Side chain substitutions in a minibinder against a bacterial 4VR protein

The target was a bacterial protein containing a 4-vinyl reductase (4VR) domain. Its binding site was a mostly helical surface, with hydrophobic side chains interspersed with polar and charged ones. All structures and effects on binding described here were computed, and none was measured in a laboratory.

Target sequence: MDIDWRKEYTRDGYRVSLAGSPIIMHCHHFNINLQTMAEETLGMEGANLMVCAAERASANGFRIILERYPQIRTVKSKIELAETLHQICGLGLLNFRQVGSRRSRVESLSSHHVTGWLAKHGRRFTPGCHFTRGWIAGILSVLYEREYEVEETACKLVKGKVCKFVATERNHGD

Starting minibinder, 73 residues: HRFLERRPDESPEEYEARLGRFREFAKRLAREFGGFFDESEVSEDISAEQAFYFIFNFLESAFGGFFFFDFFS

Predicted complex (target, then binder):
């Protein structure tokens, strides 16, 4: 993969772009506060909404960068791009351990959400990385042109040293 | 959108309460974060459907960055 990320980050006055797409930058506290309010007001529906919104955002962004770099054609290279994009945006570390059109396994050693949530709220009893769940679903939806549900099967916010995710095709008969 | 549909195990009262929470969340977002983007307006009479799409577009923009810029430029 041969992307010059320094040249892909540009600024024109107040307008910032990455890989030809305009972006905004905000701290991880912003995303934590949004999820906190969503869960306070909507409960479980708030978590589901966070997933859905993150999915649409990552899918749209990933589709655009793939159109900009049509030479990135293999599943392996597209996944490497997604992992790099996640890091460049400050979202954290993703490692797609197993990628398939029906099922994928993904791990995260560190993420903006884990860091921010622990700093603001401490640990919780249930997995909380809903932005990351949605982000993964969006990447896979562009990669395979299907819909995915992503479960966080291990979460650093609860215990342990790694967040783990399993993505399954939504229409594949769970 | 699926969030606006009544669920099979949901009573009419539970459904209306859930739609009411969408209206409340939209109003809370407008109060707490409206000044951040300066384009958010939510009336007291907002429908649940209007509230949901306001919420969804707001969250998508905050999470995507570049879609927020496109929506407002």
């Amino acid at each position: 993969m041969d992307i010059d990320w320094r040249k892909e980050y540009t600024r024109d006055g107040y307008r910032v772009s990455l890989a030809g797409s305009p972006i905004i930058m905000h701290c991880h506290h912003f995303n934590i506060n949004l999820q906190t309010m969503a869960e306070e007001t909507l409960g479980m529906e708030g978590a589901n909404l966070m997933v859905c919104a993150a999915e649409r955002a990552s899918a749209n962004g990933f589709r655009i960068i793939l159109e900009r770099y049509p030479q990135i054609r293999t599943v392996k290279s597209k996944i490497e791009l997604a992992e790099t994009l996640h890091q460049i945006c400050g979202l954290g570390l993703l490692n797609f351990r197993q990628v398939g059109s029906r099922r994928s396994r993904v791990e995260s050693l560190s993420s903006h959400h884990v860091t921010g949530w622990l700093a603001k709220h401490g640990r919780r009893f249930t997995p909380g990385c809903h932005f990351t769940r949605g982000w993964i679903a969006g990447i896979l939806s562009v990669l395979y042109e299907r819909e995915y549900e992503v479960e966080e099967t291990a979460c650093k916010l609860v215990k342990g040293k790694v967040c783990k995710f399993v993505a399954t095709e939504r229409n594949h008969g769970d | 959108h699926r969030f606006l549909e009544r669920r099979p195990d949901e009573s009419p009262e539970e459904y209306e309460a859930r739609l009411g929470r969408f209206r409340e969340f939209a109003k809370r977002l407008a109060r707490e974060f409206g000044g951040f983007f300066d384009e958010s307006e939510v009336s007291e009479d907002i429908s649940a459907e209007q509230a949901f799409y306001f919420i969804f577009n707001f969250l998508e923009s905050a999470f995507g960055g570049f879609f927020f810029f496109d929506f407002f430029s």

At the outset, the binder's first helix lay against target Met37, Thr41 and Leu42, while its second covered target Leu34, Leu49 and Ala53. Each mutant was built on the running best and compared with it.

The first mutant combined F22W and F56D, and it outperformed the starting design in silico. In helix 1, Phe22 had touched target Leu42. The larger tryptophan also reached target Leu49 and hydrogen bonded to Glu45, which a phenyl ring cannot do. In helix 2, Asp56 traded aromatic packing against target Leu49, Cys52, Ala53 and Arg56 for a salt bridge to that arginine. Either change could have supplied the gain, and both were carried forward.

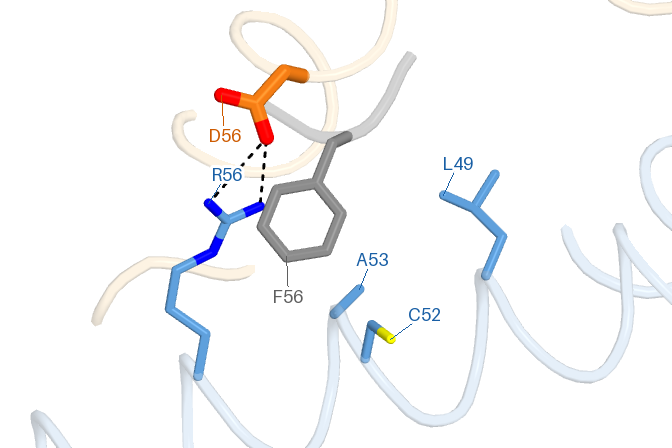
F56D beside target Leu49, Cys52, Ala53 and Arg56, with the old side chain gray, the new one orange and target residues blue. In every panel, a dashed line is a polar contact in that particular model; the discussion ignores those that don't recur across predictions.

R7K with A62P was predicted to weaken binding. Binder Arg7, in a loop, had formed a salt bridge with target Glu45, and Ala62 in helix 2 had rested on target Phe30. The mutant could not be placed reliably, so its contacts were unknown. Lysine preserves the charge, whereas proline lacks a backbone NH and may have distorted the helix.

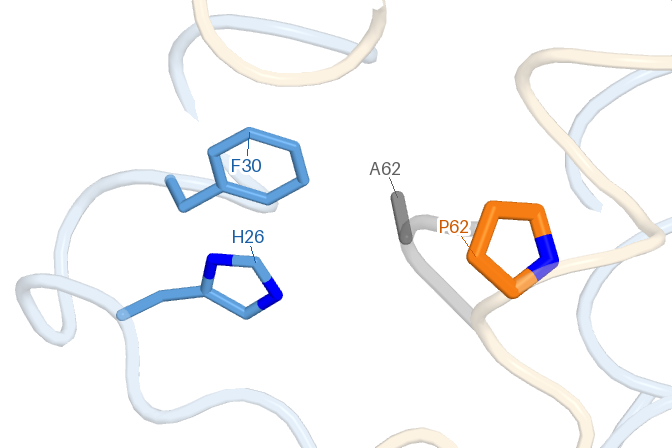
A62P overlaid on the earlier pose, near target His26 and Phe30.

A mutant carrying F3W, L59N, F69M and D70H scored far below the running best. Binder Phe3 had contacted target Asn48 and Leu49, and binder Leu59 had covered target Leu49 and Ala53. In the binder's strand, Phe69 had met a hydrophobic patch including target Ile23 and Met25, with Asp70 against target His28. No dependable pose emerged. Putting polar asparagine against nonpolar side chains was one plausible cost.

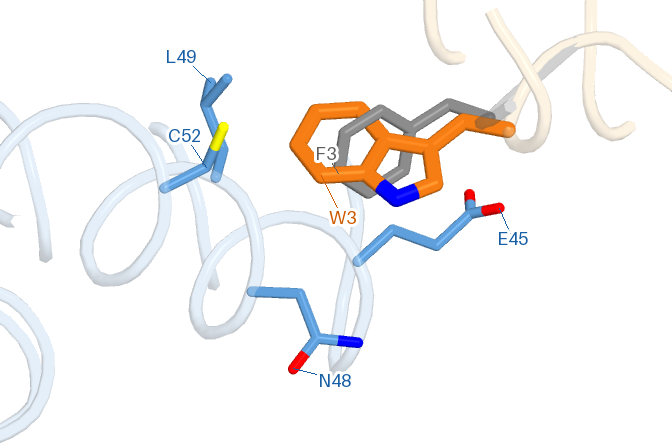
F3W with target Glu45, Asn48, Leu49 and Cys52.

With E24S, F25N, F33Y and F68P, predicted affinity decreased sharply. In helix 1, Glu24 had touched target Thr41, and Phe25 had spanned target Met37, Ala38, Thr41, Leu42 and Leu49. Binder Phe33 and Phe68 had both met target Phe30. The new arrangement was uncertain, but asparagine probably could not replace such broad aromatic packing, and proline may have disturbed the binder's strand.

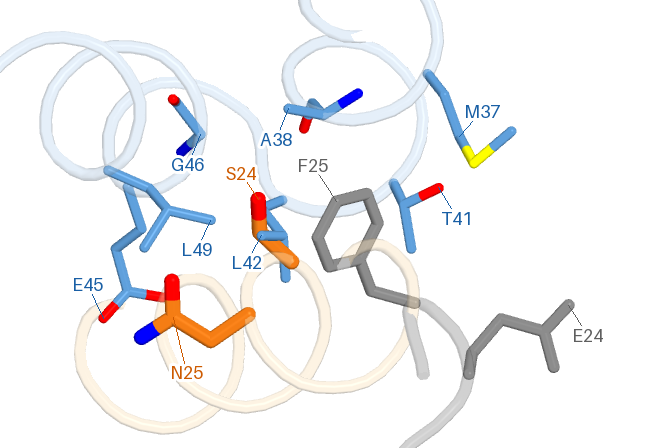
F25N and E24S overlaid on the earlier pose, near target Met37, Ala38, Thr41, Leu42 and Leu49.

R7N, R28M, A62Y and F63Y together underperformed in silico, leaving the binding geometry unresolved. Removing both arginines took away charged partners of target Glu45 and Glu40. In helix 2, tyrosines replaced the small alanine on target Phe30 and the phenylalanine among target Leu34, Ala53 and Phe131. Lost salt bridges or crowding could each have contributed.

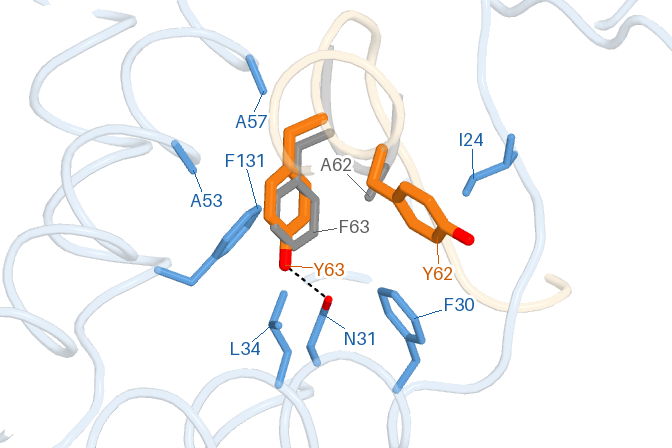
F63Y and A62Y among target Phe30, Asn31, Leu34, Ala53 and Phe131.

The pair L29G and A62M scored below the running best. Binder Leu29 had leaned on target Met37, and binder Ala62 on target Phe30, but the replacements could not be located with confidence. Glycine removes the packing side chain and may have loosened helix 1, while methionine may have been too long for its space.

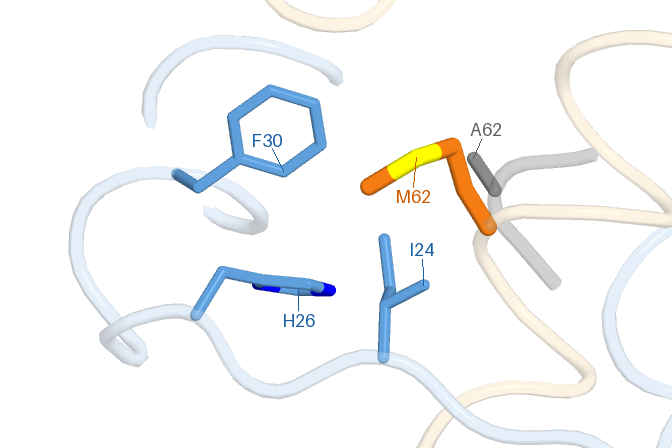
A62M next to target Ile24, His26 and Phe30.

F33Y, S61V, F63Y and G64D were predicted to strengthen binding, and all four entered the running best. Binder Tyr63 retained the phenylalanine's contacts with target Leu34, Ala53 and Phe131, added Phe30 and Asn31, and hydrogen bonded to Asn31. A ring tipped with a hydroxyl seemed to suit this hydrophobic patch bordered by an amide. Binder Tyr33 kept the same partners, target Phe30 and Met37, while positions 61 and 64 still only grazed the target's Pro22 to Ile24 loop. Tyr63 offered the clearest explanation, though it was not isolated, and companion substitutions may have masked its value earlier.

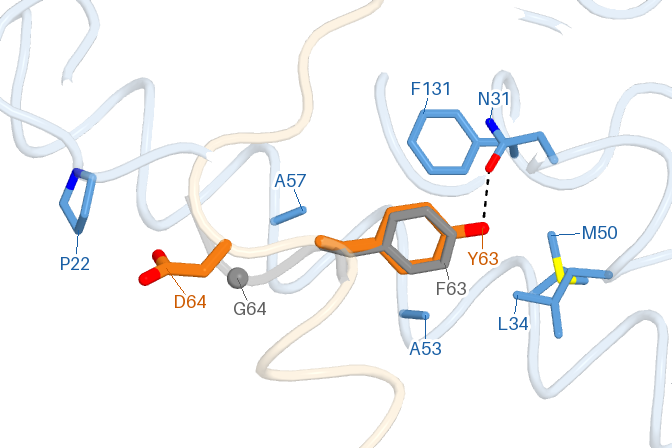
F63Y and G64D with target Pro22, Asn31, Leu34, Ala53 and Phe131.

E60R plus F69S left predicted affinity about unchanged and was not adopted. Binder Glu60 had only brushed target Arg56, whereas the new arginine packed against it despite their shared positive charge. Binder Ser69 gave up the phenylalanine's contact with target Met25. These effects may have been small or may have cancelled.

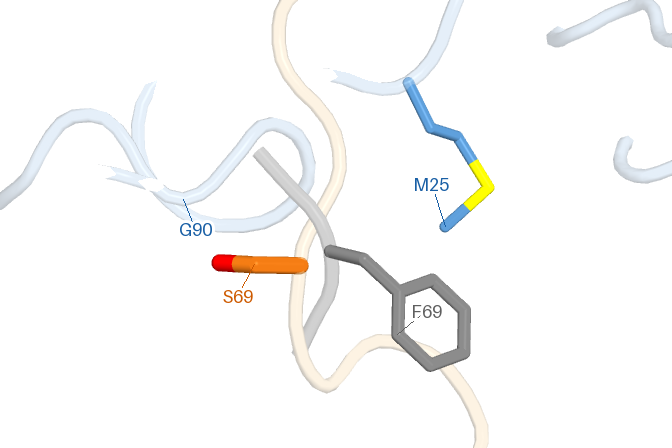
F69S near target Met25 and Gly90.

The combination of R21Y, R28E, L59V and A62S underperformed by a wide margin in silico and yielded no trustworthy pose. Binder Arg21 had been peripheral, but Arg28 had packed against target Met37, paired with Glu40 and hydrogen bonded to Thr41. A glutamate there would probably repel target Glu40. In helix 2, valine shortened the side chain facing target Leu49 and Ala53, and serine added polarity beside target Phe30.

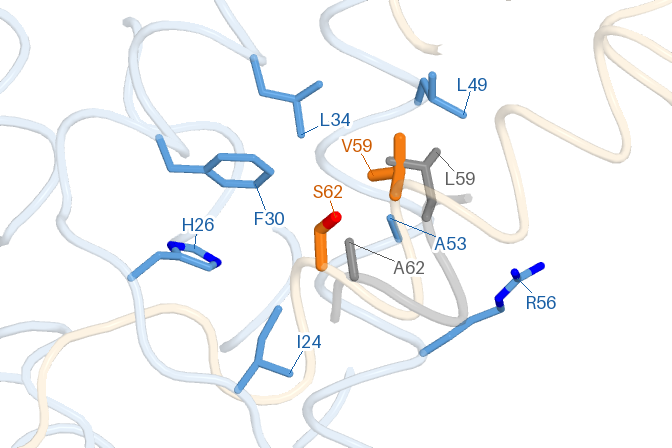
L59V and A62S with target His26, Phe30, Leu34, Leu49 and Ala53.

Predicted affinity decreased with R2K, S40P and Y63F. Binder Arg2 had sat near the like charge of target Arg170, and neither Lys2 nor Pro40 made a lasting contact. Binder Phe63 still lay against target Leu34, Ala53 and Phe131 and added Ala54, but lost Phe30 and Asn31, including the hydrogen bond. That loss was the likeliest cause, although the loop changes could also have mattered.

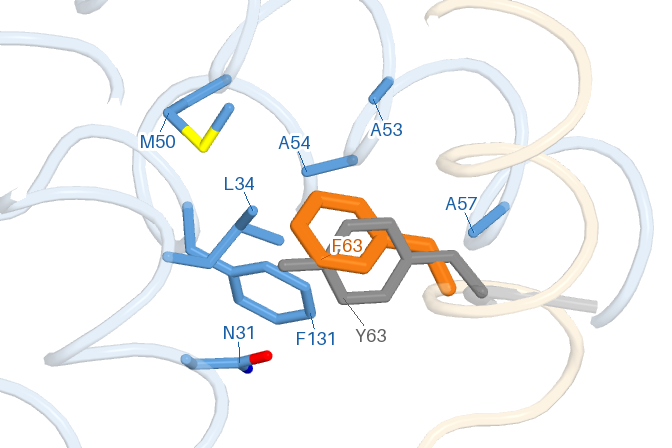
Y63F among target Asn31, Leu34, Ala53, Ala54 and Phe131.

The mutant with F54L, E60R and A62V, all in helix 2, scored above the running best and replaced it. Binder Val62 preserved alanine's contact with target Phe30 and its backbone hydrogen bond to target His26. Binder Arg60 again lay against target Arg56, and position 54 stayed off the interface. The pose shifted and some contacts elsewhere disappeared, so the contacts did not readily explain the gain.

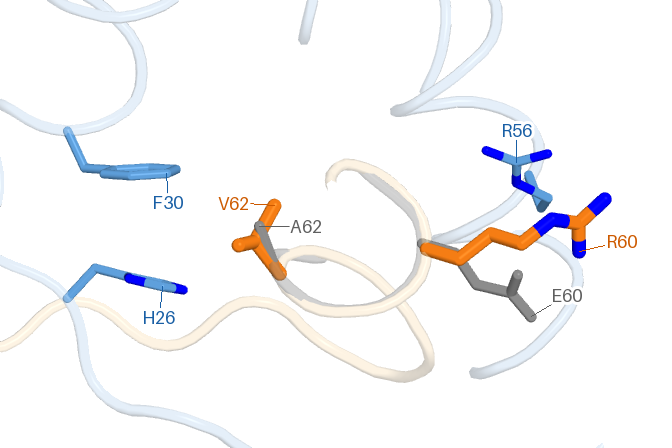
A62V and E60R beside target His26, Phe30 and Arg56.

V62A, F66E and F67D scored about level with the running best, which was retained. Alanine made the same contacts as valine, suggesting that either small side chain fitted. In the following binder loop, Glu66 lost a marginal contact with target Ile23, while Asp67 gained a hydrogen bond to target Tyr14 and a salt bridge to Arg15. Reduced packing by binder Tyr63 may have offset those additions.

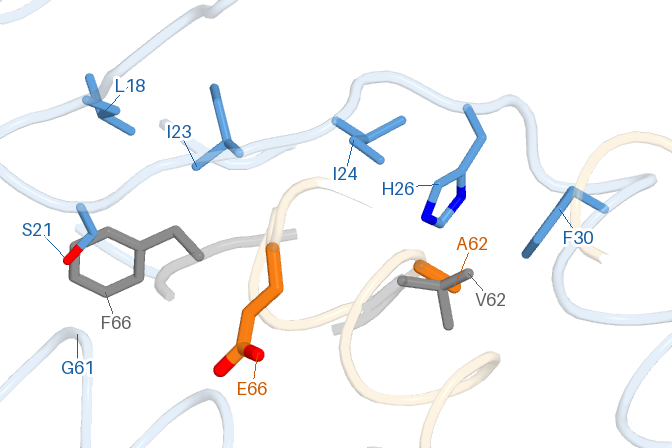
V62A and F66E with target Ile23, Ile24, His26 and Phe30.

R21Q, L59A, R60K and F71Q were predicted to weaken binding greatly. Contacts at binder positions 21, 60 and 71 hardly changed. Ala59, however, lost leucine's hold on target Leu49 and Ala53 and merely skimmed Ala53 and Arg56. Binder Phe3 and Trp22 also came away from target Leu49, and the backbone bond to target His26 vanished. This suggested that Leu59 helped seat the surrounding interface.

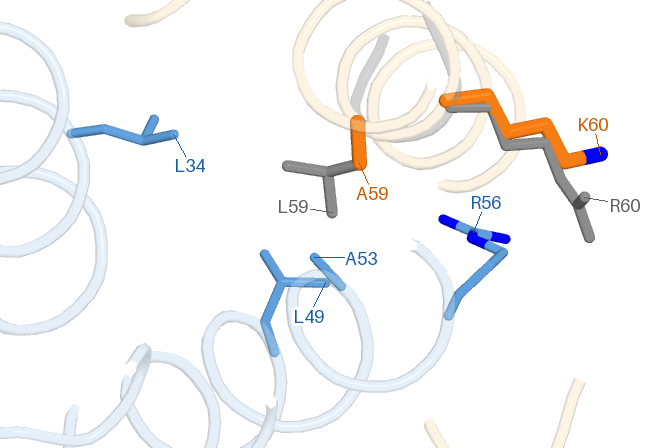
L59A and R60K facing target Leu34, Leu49, Ala53 and Arg56.

Pairing F37Y with Y63F gave a mutant that underperformed in silico. Binder loop position 37 had no stable target partner before or after. Phe63 picked up target Met50 and Ala54 but again let go of Phe30 and Asn31, pointing to the missing hydroxyl as the probable cost.

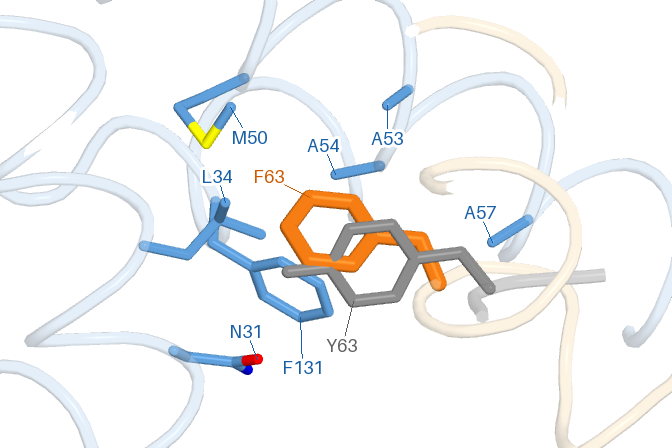
Y63F with target Asn31, Leu34, Met50, Ala54 and Phe131.

With F3Y, R7Y, D56W and F69H, the binder scored below the running best. Its Tyr3 touched target Glu45 and Asn48, abandoning the phenylalanine's contacts with Leu49 and Cys52. Binder Tyr7 offered target Glu45 a hydrogen bond in place of a salt bridge. Trp56 covered target Leu49, Cys52 and Ala53 but gave up the salt bridge to Arg56, and binder His69 made only glancing contact. The added aromatic surface apparently did not repay these losses.

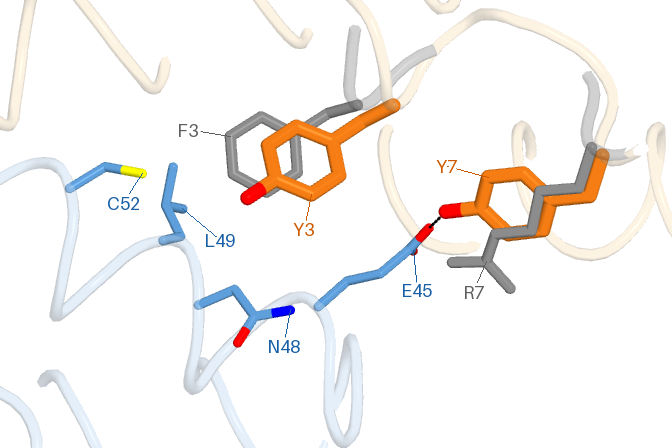
F3Y and R7Y near target Glu45, Asn48, Leu49 and Cys52.

W22D, F25W and L59W brought a large decrease in predicted affinity. All three original side chains had converged on target Leu49, and the mutant had no reliable placement. Aspartate removed the indole that had bonded to target Glu45 and may have repelled that residue. The new tryptophans may have been too bulky for spaces that phenylalanine and leucine had filled.

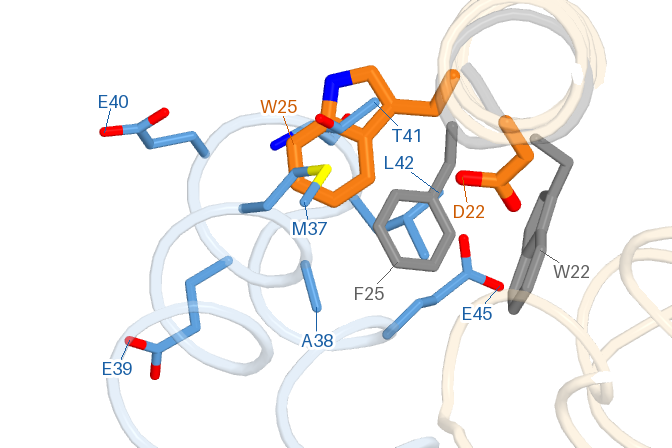
F25W and W22D overlaid on the earlier pose, near target Met37, Thr41, Leu42 and Glu45.

D38G together with Y63F was predicted to weaken binding. Neither aspartate nor glycine at binder loop position 38 engaged the target steadily. Phe63 once more lacked tyrosine's packing against target Phe30 and its hydrogen bond to Asn31. The same decline with different companion substitutions strengthened the inference that the hydroxyl mattered.

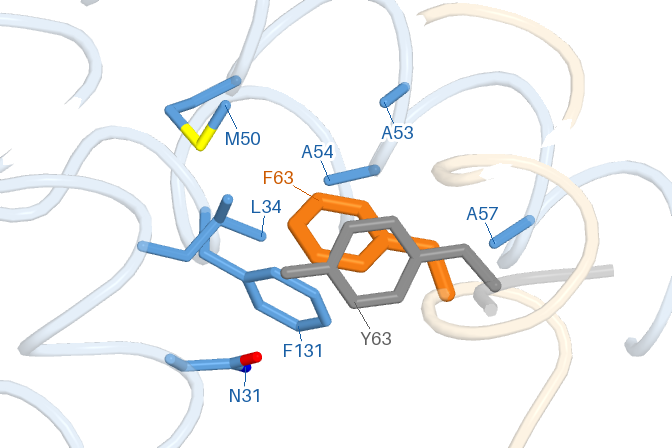
Y63F beside target Asn31, Leu34, Ala53, Ala57 and Phe131.

The best design overall carried F22W, F33Y, F54L, F56D, E60R, S61V, A62V, F63Y and G64D. It far outperformed the starting design in silico, and its interface was predicted with moderate confidence.

Final sequence: HRFLERRPDESPEEYEARLGRWREFAKRLAREYGGFFDESEVSEDISAEQAFYLIDNFLRVVYDGFFFFDFFS

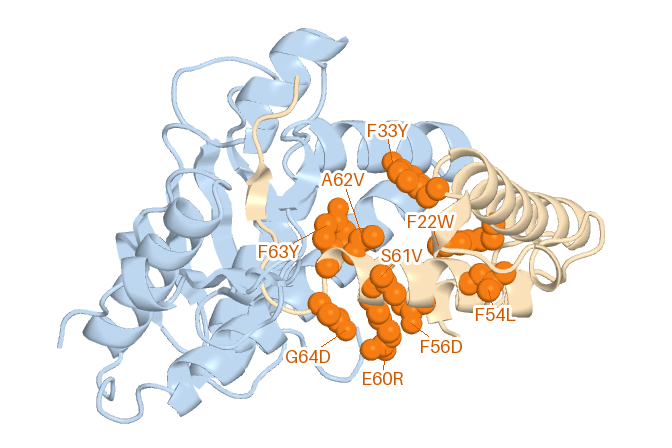
The final complex, with the target pale blue, the binder pale orange and side chains that differ from the start as orange spheres.

Because substitutions always came in groups, the preferences at single positions remained inferences. The predictions favored a hydrophobic center of binder Trp22, Phe25 and Leu59 around target Leu49, with Trp22 also hydrogen bonding to target Glu45. They favored tyrosine at binder position 63, able both to pack and to bond to target Asn31, and a small nonpolar alanine or valine at 62 against target Phe30. Around this center, they favored complementary charges, with binder Arg7 and Arg18 facing target Glu45, binder Arg28 facing target Glu40, and binder Asp56 facing target Arg56. They disfavored mutants that shrank, enlarged or added polarity to binder positions 25 and 59, placed acids at 22 or 28, put proline or a large side chain at 62, or removed the hydroxyl from Tyr63.